# Reading a PemK/MazF-family toxin surface, one mutant at a time

The surface covered here has three parts that lie close together: one face of a helix near the end of the target chain, a greasy patch of strands, and a loop near the start of the chain that offers exposed backbone for hydrogen bonding. The target is a type II toxin-antitoxin system toxin of the PemK/MazF family, from Photorhabdus. The binder is a small helical protein of 89 residues. Every structure and every binding outcome below is computed; none has been measured.

Target sequence: MAQQHKTIRFTPLATIGSIVWCRFPESVGMPGPKSRPALVIAVSPTDHAVIVVYGTSQKTHQIYPGEFLIQTTDIDFELTGLAYDTKFNLNNEVKLFYDSNWFEVAPAWRALPIPVTPRMGTLPASYYDAARRAAAHLKK

Starting binder sequence: MEKKLTKEKREGYSLVLPLFLVFIVGRGQKDTKKIEDFAKEMNKLLKSKDEEELTEKELKKELKKIAKKTGLKISDDDIDSLVYNVFNQ

Modelled complex:
């Protein structure tokens, strides 16, 4: 039988600015061994795919060009669905089909309602300038 | 049934649109004026119409016109990404 029949397509497709629970690849074409936060920076409705960048809670005191930080102490942090200070690295994007090969249902570590899709939350508007500044470094 | 834009979504997108354009086209795009002009025209379009007057098909058509008017090189895939996000936030 075709292998794609065992894959769960997540609907609806995520939107730009969504934070999603992603098996972010560490090797080309291979889902990562553990899920982590990723930020949706573009979407492909035709392919049922999203373009995402990596989020990490490691070394958040070091913010390199192309990165921006979200902090647990920020007033709108709860909109993100994150549990820790997290930085996103805009330098390394990847396009992934929005399905169970590449994504998992978001963790239930936040309060109700219990997630039923990979979407954890959204990038709050208070971070748009930081994201824009990080994106500007990609060209310098 | 057929999705239409709400006033609340339109107002939210006036703050987000320049960010989306930075993510979609600005990587490798050197002409920030064209990006800003496109964003201004798109914001004007979104603020000037109510939900009943603008469908996904109509928005795509208008964004193609704005791209031509401003000279911004934007692919059909990037336009589809923008249209999807406008209608599905």
């Amino acid at each position: 039988m075709a292998q794609q029949h065992k894959t769960i397509r997540f609907t609806p497709l995520a939107t730009i600015g969504s934070i999603v629970w992603c098996r972010f690849p560490e090797s080309v074409g291979m889902p990562g061994p553990k899920s982590r936060p990723a930020l949706v920076i573009a979407v492909s409705p035709t392919d049922h795919a999203v373009i995402v960048v990596y989020g990490t809670s490691q070394k958040t005191h070091q913010i390199y060009p192309g990165e921006f930080l979200i902090q647990t102490t920020d007033i709108d942090f709860e909109l993100t669905g994150l549990a820790y200070d997290t930085k996103f690295n805009l330098n390394n994007e990847v396009k992934l089909f929005y399905d169970s090969n590449w994504f998992e249902v978001a963790p239930a570590w936040r309060a109700l309602p219990i997630p039923v899709t990979p979407r954890m939350g959204t990038l709050p508007a208070s971070y748009y300038d930081a994201a824009r500044r990080a994106a500007a470094h990609l060209k310098k | 049934m057929e999705k239409k834009l709400t006033k609340e979504k339109r107002e939210g997108y006036s703050l987000v649109l320049p960010l989306f354009l930075v993510f979609i086209v600005g990587r490798g795009q050197k002409d920030t004026k064209k990006i800003e002009d496109f964003a201004k025209e798109m914001n004007k379009l979104l603020k000037s119409k109510d939900e009943e007057e603008l469908t996904e098909k109509e928005l795509k058509k208008e964004l193609k016109k704005i791209a031509k008017k401003t000279g911004l090189k934007i692919s059909d895939d990037d336009i589809d990404s923008l249209v999807y996000n406008v209608f599905n936030q």

Two stretches of the binder make the starting interface. On helix 1, the binder's L19 sits against the target's Y128, V22 against R132, and F23 against I16 and I41, while R27 forms a salt bridge with E93. On helix 4, S81 and Y84 hydrogen-bond to the backbone of the target's V43 and L13. Next to them, N85 hydrogen-bonds to the backbone of I16 and touches T15.

Each mutant below starts from the incumbent, the best design so far. A mutation is carried forward only if its mutant replaces the incumbent. Before reading each outcome, try to guess it from the chemistry of the swap.

1. Where S81W is made, this binder's predicted affinity slips, and by a large margin; the starting design remains the incumbent. S81 sits on helix 4, where its side chain hydrogen-bonds to the backbone of the target's V43. W81 loses that bond and rests against A42 and S44 instead. The whole binder shifts, and Y84 loses its bond to L13, although G28 gains backbone-to-backbone bonds with A135 and L138. The likely reason is size: tryptophan is far bulkier than the serine it replaces.

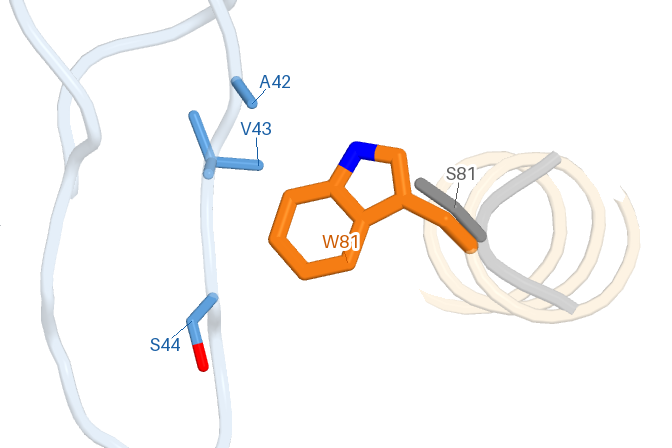
S81W, with the old side chain in gray, the new one in orange and the target's A42, V43 and S44 in blue, the old binder laid onto the new pose. The close-ups each come from a single predicted structure, whose polar contacts are dashed; the text counts only contacts that most of the models share.

2. The S81A, Y84H variant of the binder loses affinity in the prediction, again by a large margin, so the incumbent stands. Both residues are on helix 4. A81 still touches the target's V43 but no longer hydrogen-bonds to it. H84 bonds to the backbone of both L13 and A14, yet gives up Y84's contact with V43. Elsewhere, I24 gains a contact with I16. Alanine's side chain cannot hydrogen-bond, which may be part of the cost, but the two mutations are not separated here.

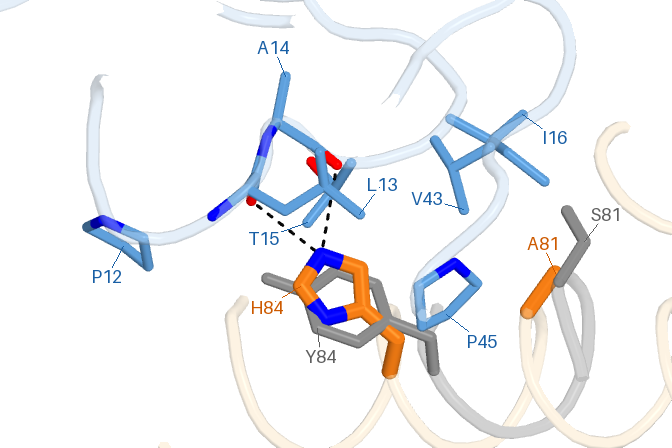
S81A and Y84H beside the target's L13, A14, V43 and P45.

3. If we introduce V22I and V25T, what we will see is tighter predicted binding, and this mutant becomes the incumbent. Both positions are on helix 1, facing the target's late helix. V22 touches only R132, whereas I22 reaches Y128, A131 and R132. V25 has no lasting contact, whereas T25 rests against A135. Nearby, K30 gains a hydrogen bond to the backbone of A135. Isoleucine's extra carbon plausibly helps it cover more of the helix, though the gain belongs to the pair.

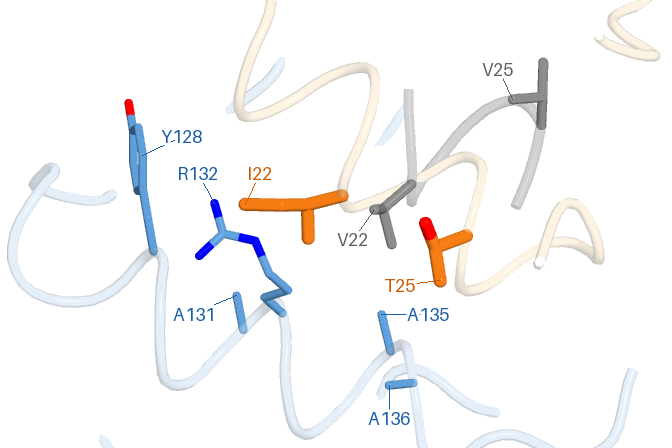
V22I and V25T beside the target's Y128, A131, R132 and A135.

4. Seemingly, the I22P, Q89N variant's predicted affinity for the target, compared with that of the incumbent, is much lower; neither mutation is kept. P22, in the middle of helix 1, touches R132 but loses Y128 and A131. N89, in the loop at the binder's end, picks up T15. The binder shifts, and P18, L19 and F23 lose contacts with Y128, I16 and I16 respectively. Proline tends to disrupt a helix, which is a probable cause of the damage, although Q89N is present too.

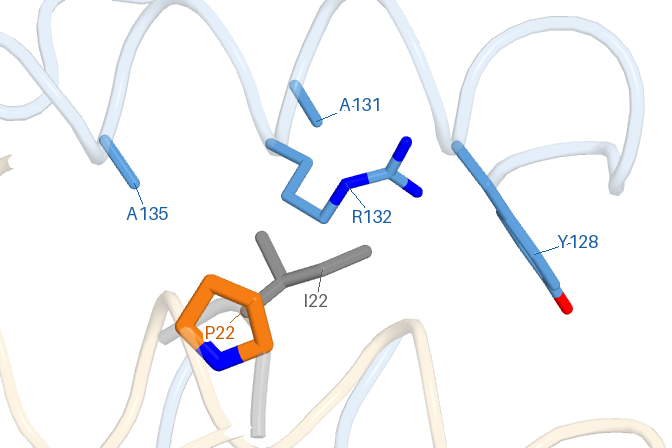
I22P beside the target's Y128, A131, R132 and A135.

5. It seems that the L15A, F23V, Y84H variant is predicted to bind the target less strongly than the incumbent, which therefore stays. On helix 1, A15 keeps only the faint touch on Y128 that L15 had, and V23 holds I16 and I41 but lets go of L39. On helix 4, H84 bonds to the backbone of A14 rather than L13. T25 gains R132 and A136, while K30 loses its bond to A135 and S81 moves from V43 to I16. Two of the three mutations shorten greasy side chains, which may weaken the fit, but no single one can be blamed.

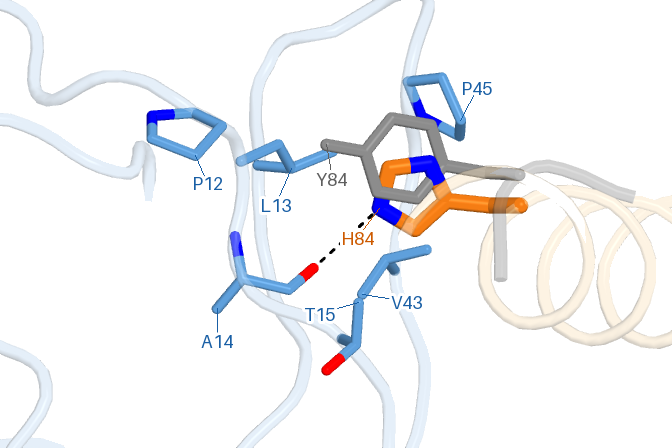
Y84H beside the target's L13, A14, T15, V43 and P45.

6. Where N85S is made, this binder's predicted affinity climbs, and S85 joins the incumbent. The residue is on helix 4, over the target's early loop. Its own contacts read the same before and after: it touches T15 and I16 and hydrogen-bonds to the backbone of I16. Around it, Y84 gains T15, and the backbone of L15 bonds to Y128. Serine does the same polar job with a smaller side chain, which may suit the spot, but the contacts do not really explain the gain.

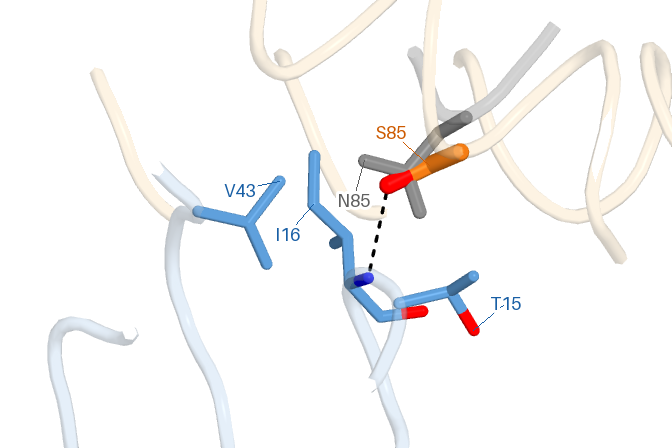
N85S beside the target's T15, I16 and V43.

7. The P18T, G26A, I35Q variant of the binder gains affinity in the prediction, and all three mutations are carried forward. On helix 1, T18 keeps P18's contact with Y128. G26 only brushes A135 and L138, while A26 rests against L90 and A135, and its backbone bonds to K140. On helix 2, residue 35 has no lasting target contact in either form. K30 adds a bond to the backbone of A136, and L15 now touches Y128 with its side chain instead of bonding through its backbone. The methyl group of A26 offers a plausible reason, but the three mutations arrive together.

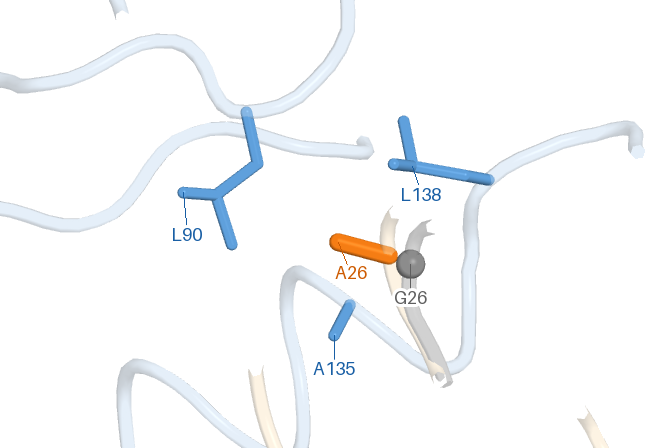
G26A beside the target's L90, A135 and L138.

8. If we introduce L82W, Y84M and S85L, what we will see is much looser predicted binding, so the incumbent keeps its own helix 4. W82 loses the slight touch on I16 that L82 had. M84 still meets L13 and P45, but drops T15, V43 and the bond to L13. L85 still covers T15 and I16 without the bond to I16. New contacts from D77 to S44 and from R27 to A42 come with losses at F20, A26 and K30. Methionine and leucine side chains cannot replace those hydrogen bonds, a likely part of the cost.

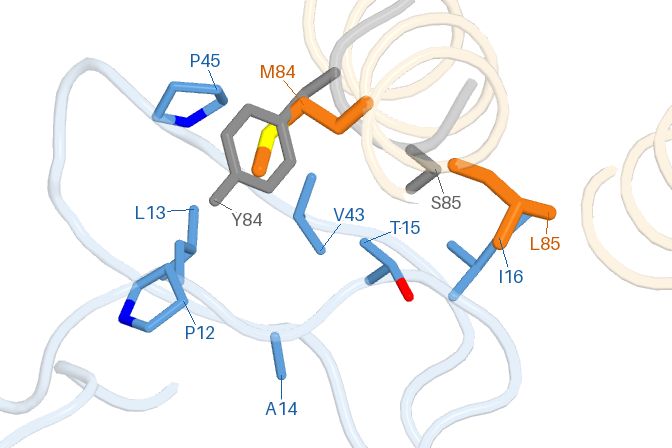
Y84M and S85L beside the target's L13, T15, I16, V43 and P45.

9. Seemingly, the L15I variant's predicted affinity for the target, compared with that of the incumbent, is about the same; L15 is retained. This residue lies early in helix 1, against the target's Y128, and the isoleucine rests on the same tyrosine. The two side chains are equally greasy and equal in size, differing only in where they branch, so a near tie is a reasonable result.

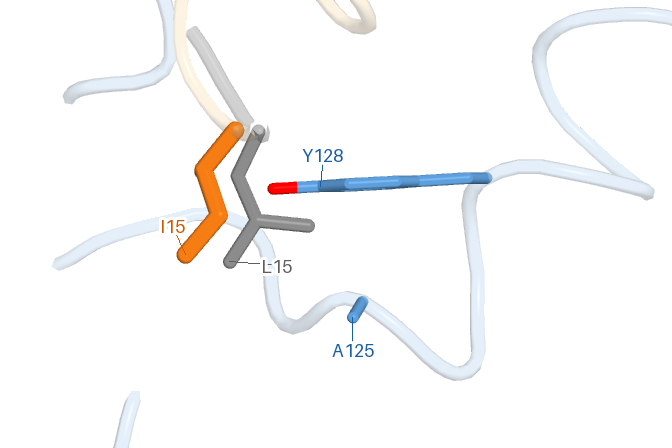
L15I beside the target's A125 and Y128.

10. It seems that the G28A, Q89Y variant is predicted to bind the target less strongly than the incumbent, and neither mutation is kept. G28, in the loop after helix 1, loses its faint touch on K140 when it becomes alanine. Y89, in the loop at the binder's end, brushes T15 no more firmly than Q89 did. The visible losses are next door: A26 leaves A135, and K30 loses its bonds to the backbone of A136 and L138. The contacts do not show which mutation is responsible.

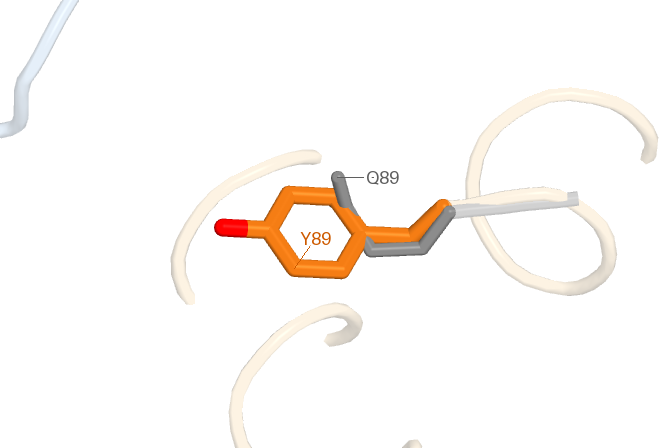
Q89Y, with no target residue close enough to be drawn.

11. Where I22V and R27Y are made, this binder's predicted affinity slips, so both original residues stay. V22 holds A131 and R132 but lets go of Y128. Further along helix 1, Y27 still touches I41 and E93, and trades the salt bridge with E93 for a hydrogen bond to the backbone of L90. A26 loses L90, and K30 loses its bond to A136. Valine is shorter than isoleucine, which fits the lost contact with Y128, but the share of each mutation is unknown.

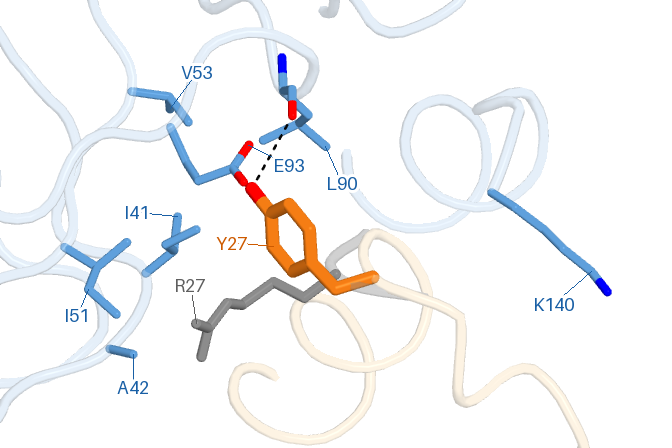
R27Y beside the target's I41, L90 and E93.

12. The L15A, F23Y, A26L variant of the binder loses affinity in the prediction, and the incumbent remains. All three positions are on helix 1. A15 still touches Y128. Y23 reaches I41, A42 and I51 but gives up I16 and L39. L26 adds L138 to L90 and A135, while the backbone bond to K140 disappears. V16 gains I16, but F20, I22 and R27 each lose a contact. Tyrosine brings a polar hydroxyl to a greasy patch, which may count against it, though the trio cannot be untangled.

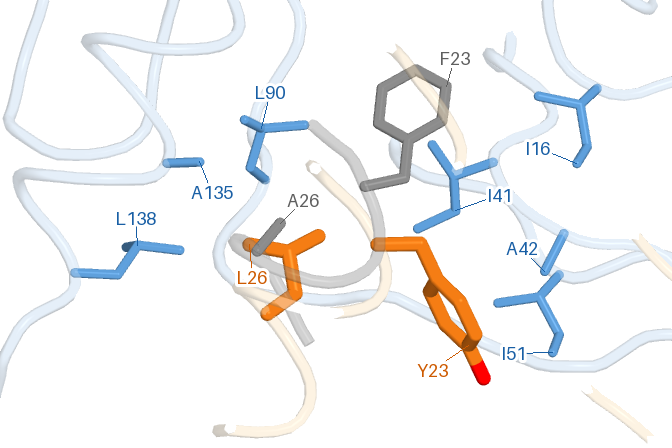
F23Y and A26L beside the target's I41, A42, I51, L90, A135 and L138.

13. If we introduce R27M, what we will see is steady predicted binding, about level with the incumbent, which keeps its arginine. R27 touches I41 and E93 and forms a salt bridge with E93. M27 loses everything it had with E93 and holds only I41. Methionine is uncharged and greasy, so its comfort beside I41 may make up for the missing charge pair.

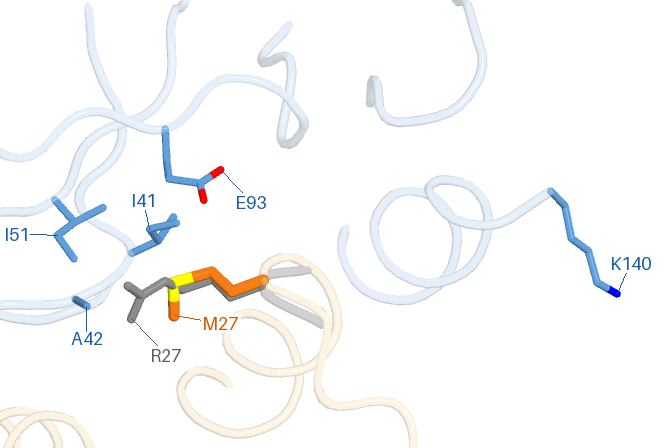
R27M beside the target's I41 and E93.

14. Seemingly, the L15I, T25I variant's predicted affinity for the target, compared with that of the incumbent, is lower; both mutations are dropped. I15 rests on Y128 as L15 does, and I25 rests on A135 as T25 does. The changes are at the neighbors: A26 loses L90, and K30 loses its bond to the backbone of A135. L15I alone is roughly neutral, so suspicion falls on T25I. Perhaps the bulkier, greasier side chain suits this place less well than threonine, but its direct contact does not show why.

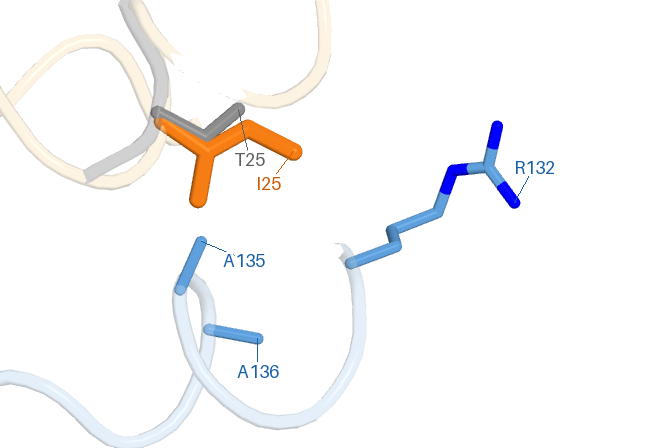
T25I beside the target's R132, A135 and A136.

15. It seems that the A26D variant is predicted to bind the target less strongly than the incumbent, so A26 stays. Here a small, neutral side chain on helix 1 becomes a negatively charged one. D26 loses L90, A135 and the backbone bond to K140, and it lies close to the target's E93, which is also negative. T25 loses A135, and R27 no longer rests against I41 or E93. Repulsion between like charges is the probable reason.

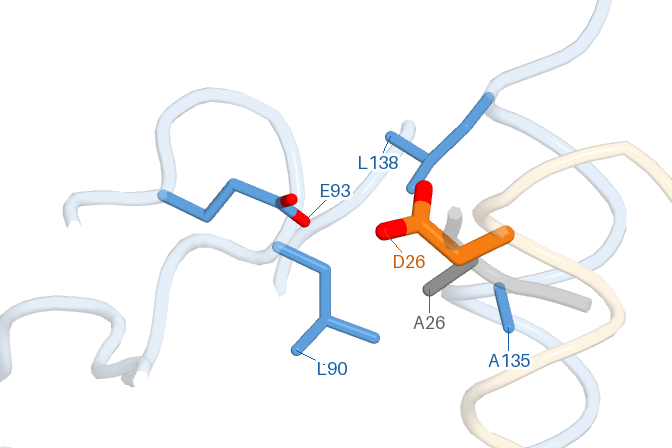
A26D beside the target's L90, E93, A135 and L138.

16. Where S81A and L82M are made, this binder's predicted affinity slips, and neither mutation is adopted. On helix 4, A81 keeps its contact with V43 but not the hydrogen bond to that residue's backbone. M82 brushes I16 as lightly as L82 did. F20 loses I16, and Y84 loses V43. The missing hydrogen bond is the clearest change and a plausible cause, though L82M may also contribute.

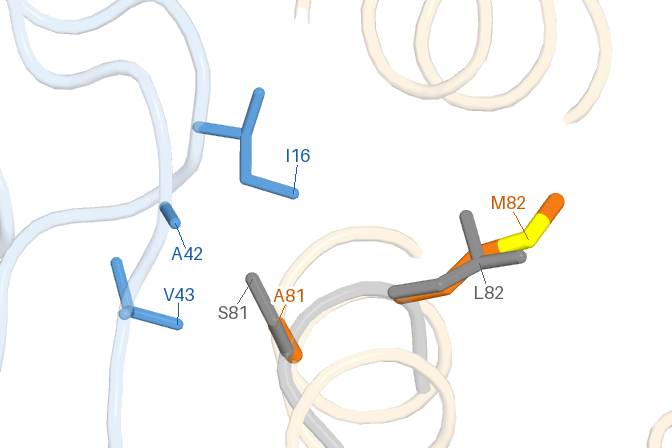
S81A and L82M beside the target's I16, A42 and V43.

17. The F23M variant of the binder keeps its affinity in the prediction, about level with the incumbent, and F23 is retained. F23 sits on helix 1 over the target's strands, touching I16, L39 and I41. M23 holds only I41. Methionine is also large and greasy, which may explain why this patch tolerates it, even though the listed contacts alone would suggest a loss.

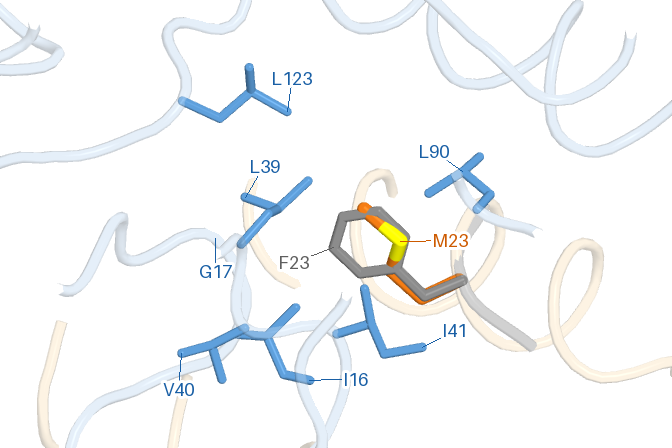
F23M beside the target's I16, L39 and I41.

18. If we introduce I22V, K30L and S81F, what we will see is much looser predicted binding; none of the three is carried forward. V22 loses Y128 while touching L90, A131, R132 and A135. In the loop after helix 1, L30 rests against K140 but loses K30's hydrogen bonds to the backbone of A135, A136 and L138. F81 spreads over I16, A42 and V43 without the bond to V43. F20 and A26 lose contacts as well. Two polar side chains give way to greasy ones that cannot hydrogen-bond, a likely but shared cause.

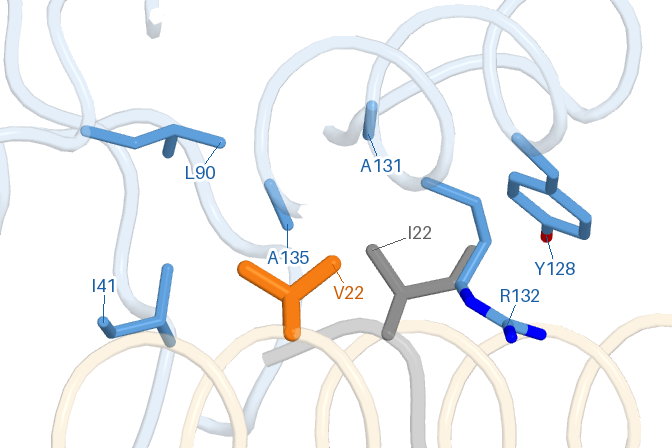
I22V beside the target's L90, Y128, A131, R132 and A135.

19. Seemingly, the F23L, D80M, S81Y variant's predicted affinity for the target, compared with that of the incumbent, is much lower, and the incumbent is unchanged. L23 holds I41 but loses I16 and L39. M80, on helix 4, loses D80's faint touch on P45. Y81 reaches A42, V43, S44 and I51, but the bond to the backbone of V43 is gone. The binder shifts: S14 and L15 gain contacts, while L19 and I22 leave Y128 and F20 leaves I16. The bulk of tyrosine at a serine site is a plausible contributor, not an isolated one.

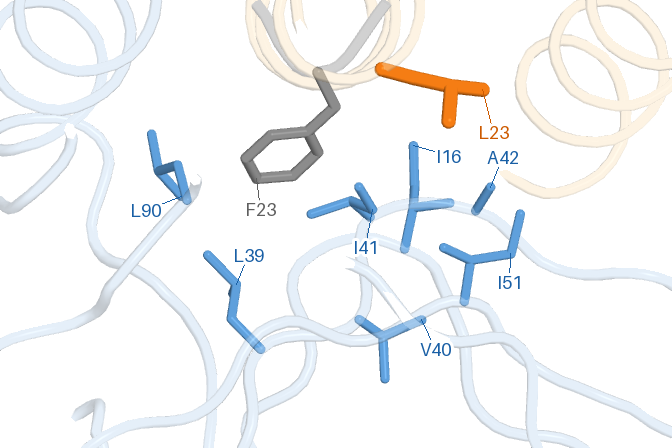
F23L beside the target's I16, L39, I41 and I51.

The best design overall is therefore the incumbent that carries V22I, V25T, N85S, P18T, G26A and I35Q. Its predicted affinity is far higher than that of the starting design.

Final binder sequence: MEKKLTKEKREGYSLVLTLFLIFITARGQKDTKKQEDFAKEMNKLLKSKDEEELTEKELKKELKKIAKKTGLKISDDDIDSLVYSVFNQ

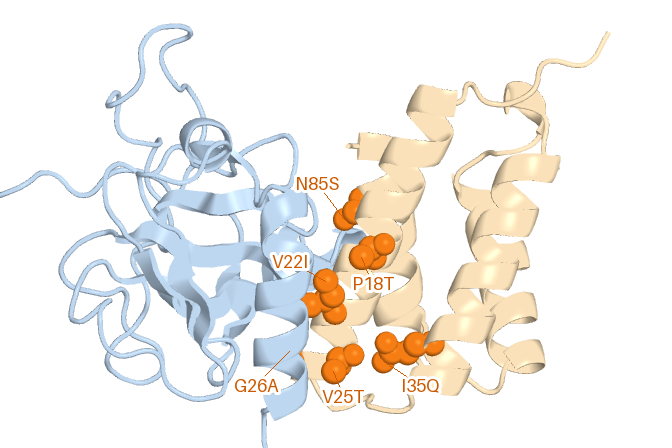
The whole final complex, with the target in pale blue, the binder in pale orange and the side chains that differ from the start as orange spheres.

What does this target want from a binder? The predictions favor a first helix that lies along the target's late helix and reaches its strands, with a fourth helix that hydrogen-bonds to exposed backbone.

Along the target's Y128, A131, R132 and A135, they favor greasy side chains of the right length. At position 22, isoleucine is the best choice seen; valine and proline appear only in weaker mutants, always with other mutations. At position 15, leucine and isoleucine are interchangeable, while alanine appears only in weaker company. Threonine looks preferable to isoleucine at 25. At 26, alanine belongs to a gaining trio, aspartate is unfavorable on its own near E93, and leucine does no good in the one combination that includes it.

Over I16, L39 and I41, position 23 calls for a large greasy side chain. Phenylalanine and methionine are predicted to be equal; valine, tyrosine and leucine all sit in weaker mutants, but never alone. At 27, the salt bridge with E93 appears dispensable, since methionine does as well as arginine.

On helix 4, the advice is to keep side chains that can hydrogen-bond to backbone. S81 pairs with V43, and every replacement tried there comes with a loss, although only tryptophan is tested alone. Y84 pairs with L13, and the mutants with histidine or methionine are all weaker, always in company. At 85, serine improves on asparagine by itself, and leucine appears only in a much weaker trio. K30 plausibly adds similar bonds near the end of the target chain, but its one replacement, leucine, is never isolated.

In short, the predictions favor matching grease to the helix and strands, keeping small or hydrogen-bonding side chains where backbone is exposed, and avoiding bulk at 81 and negative charge near E93.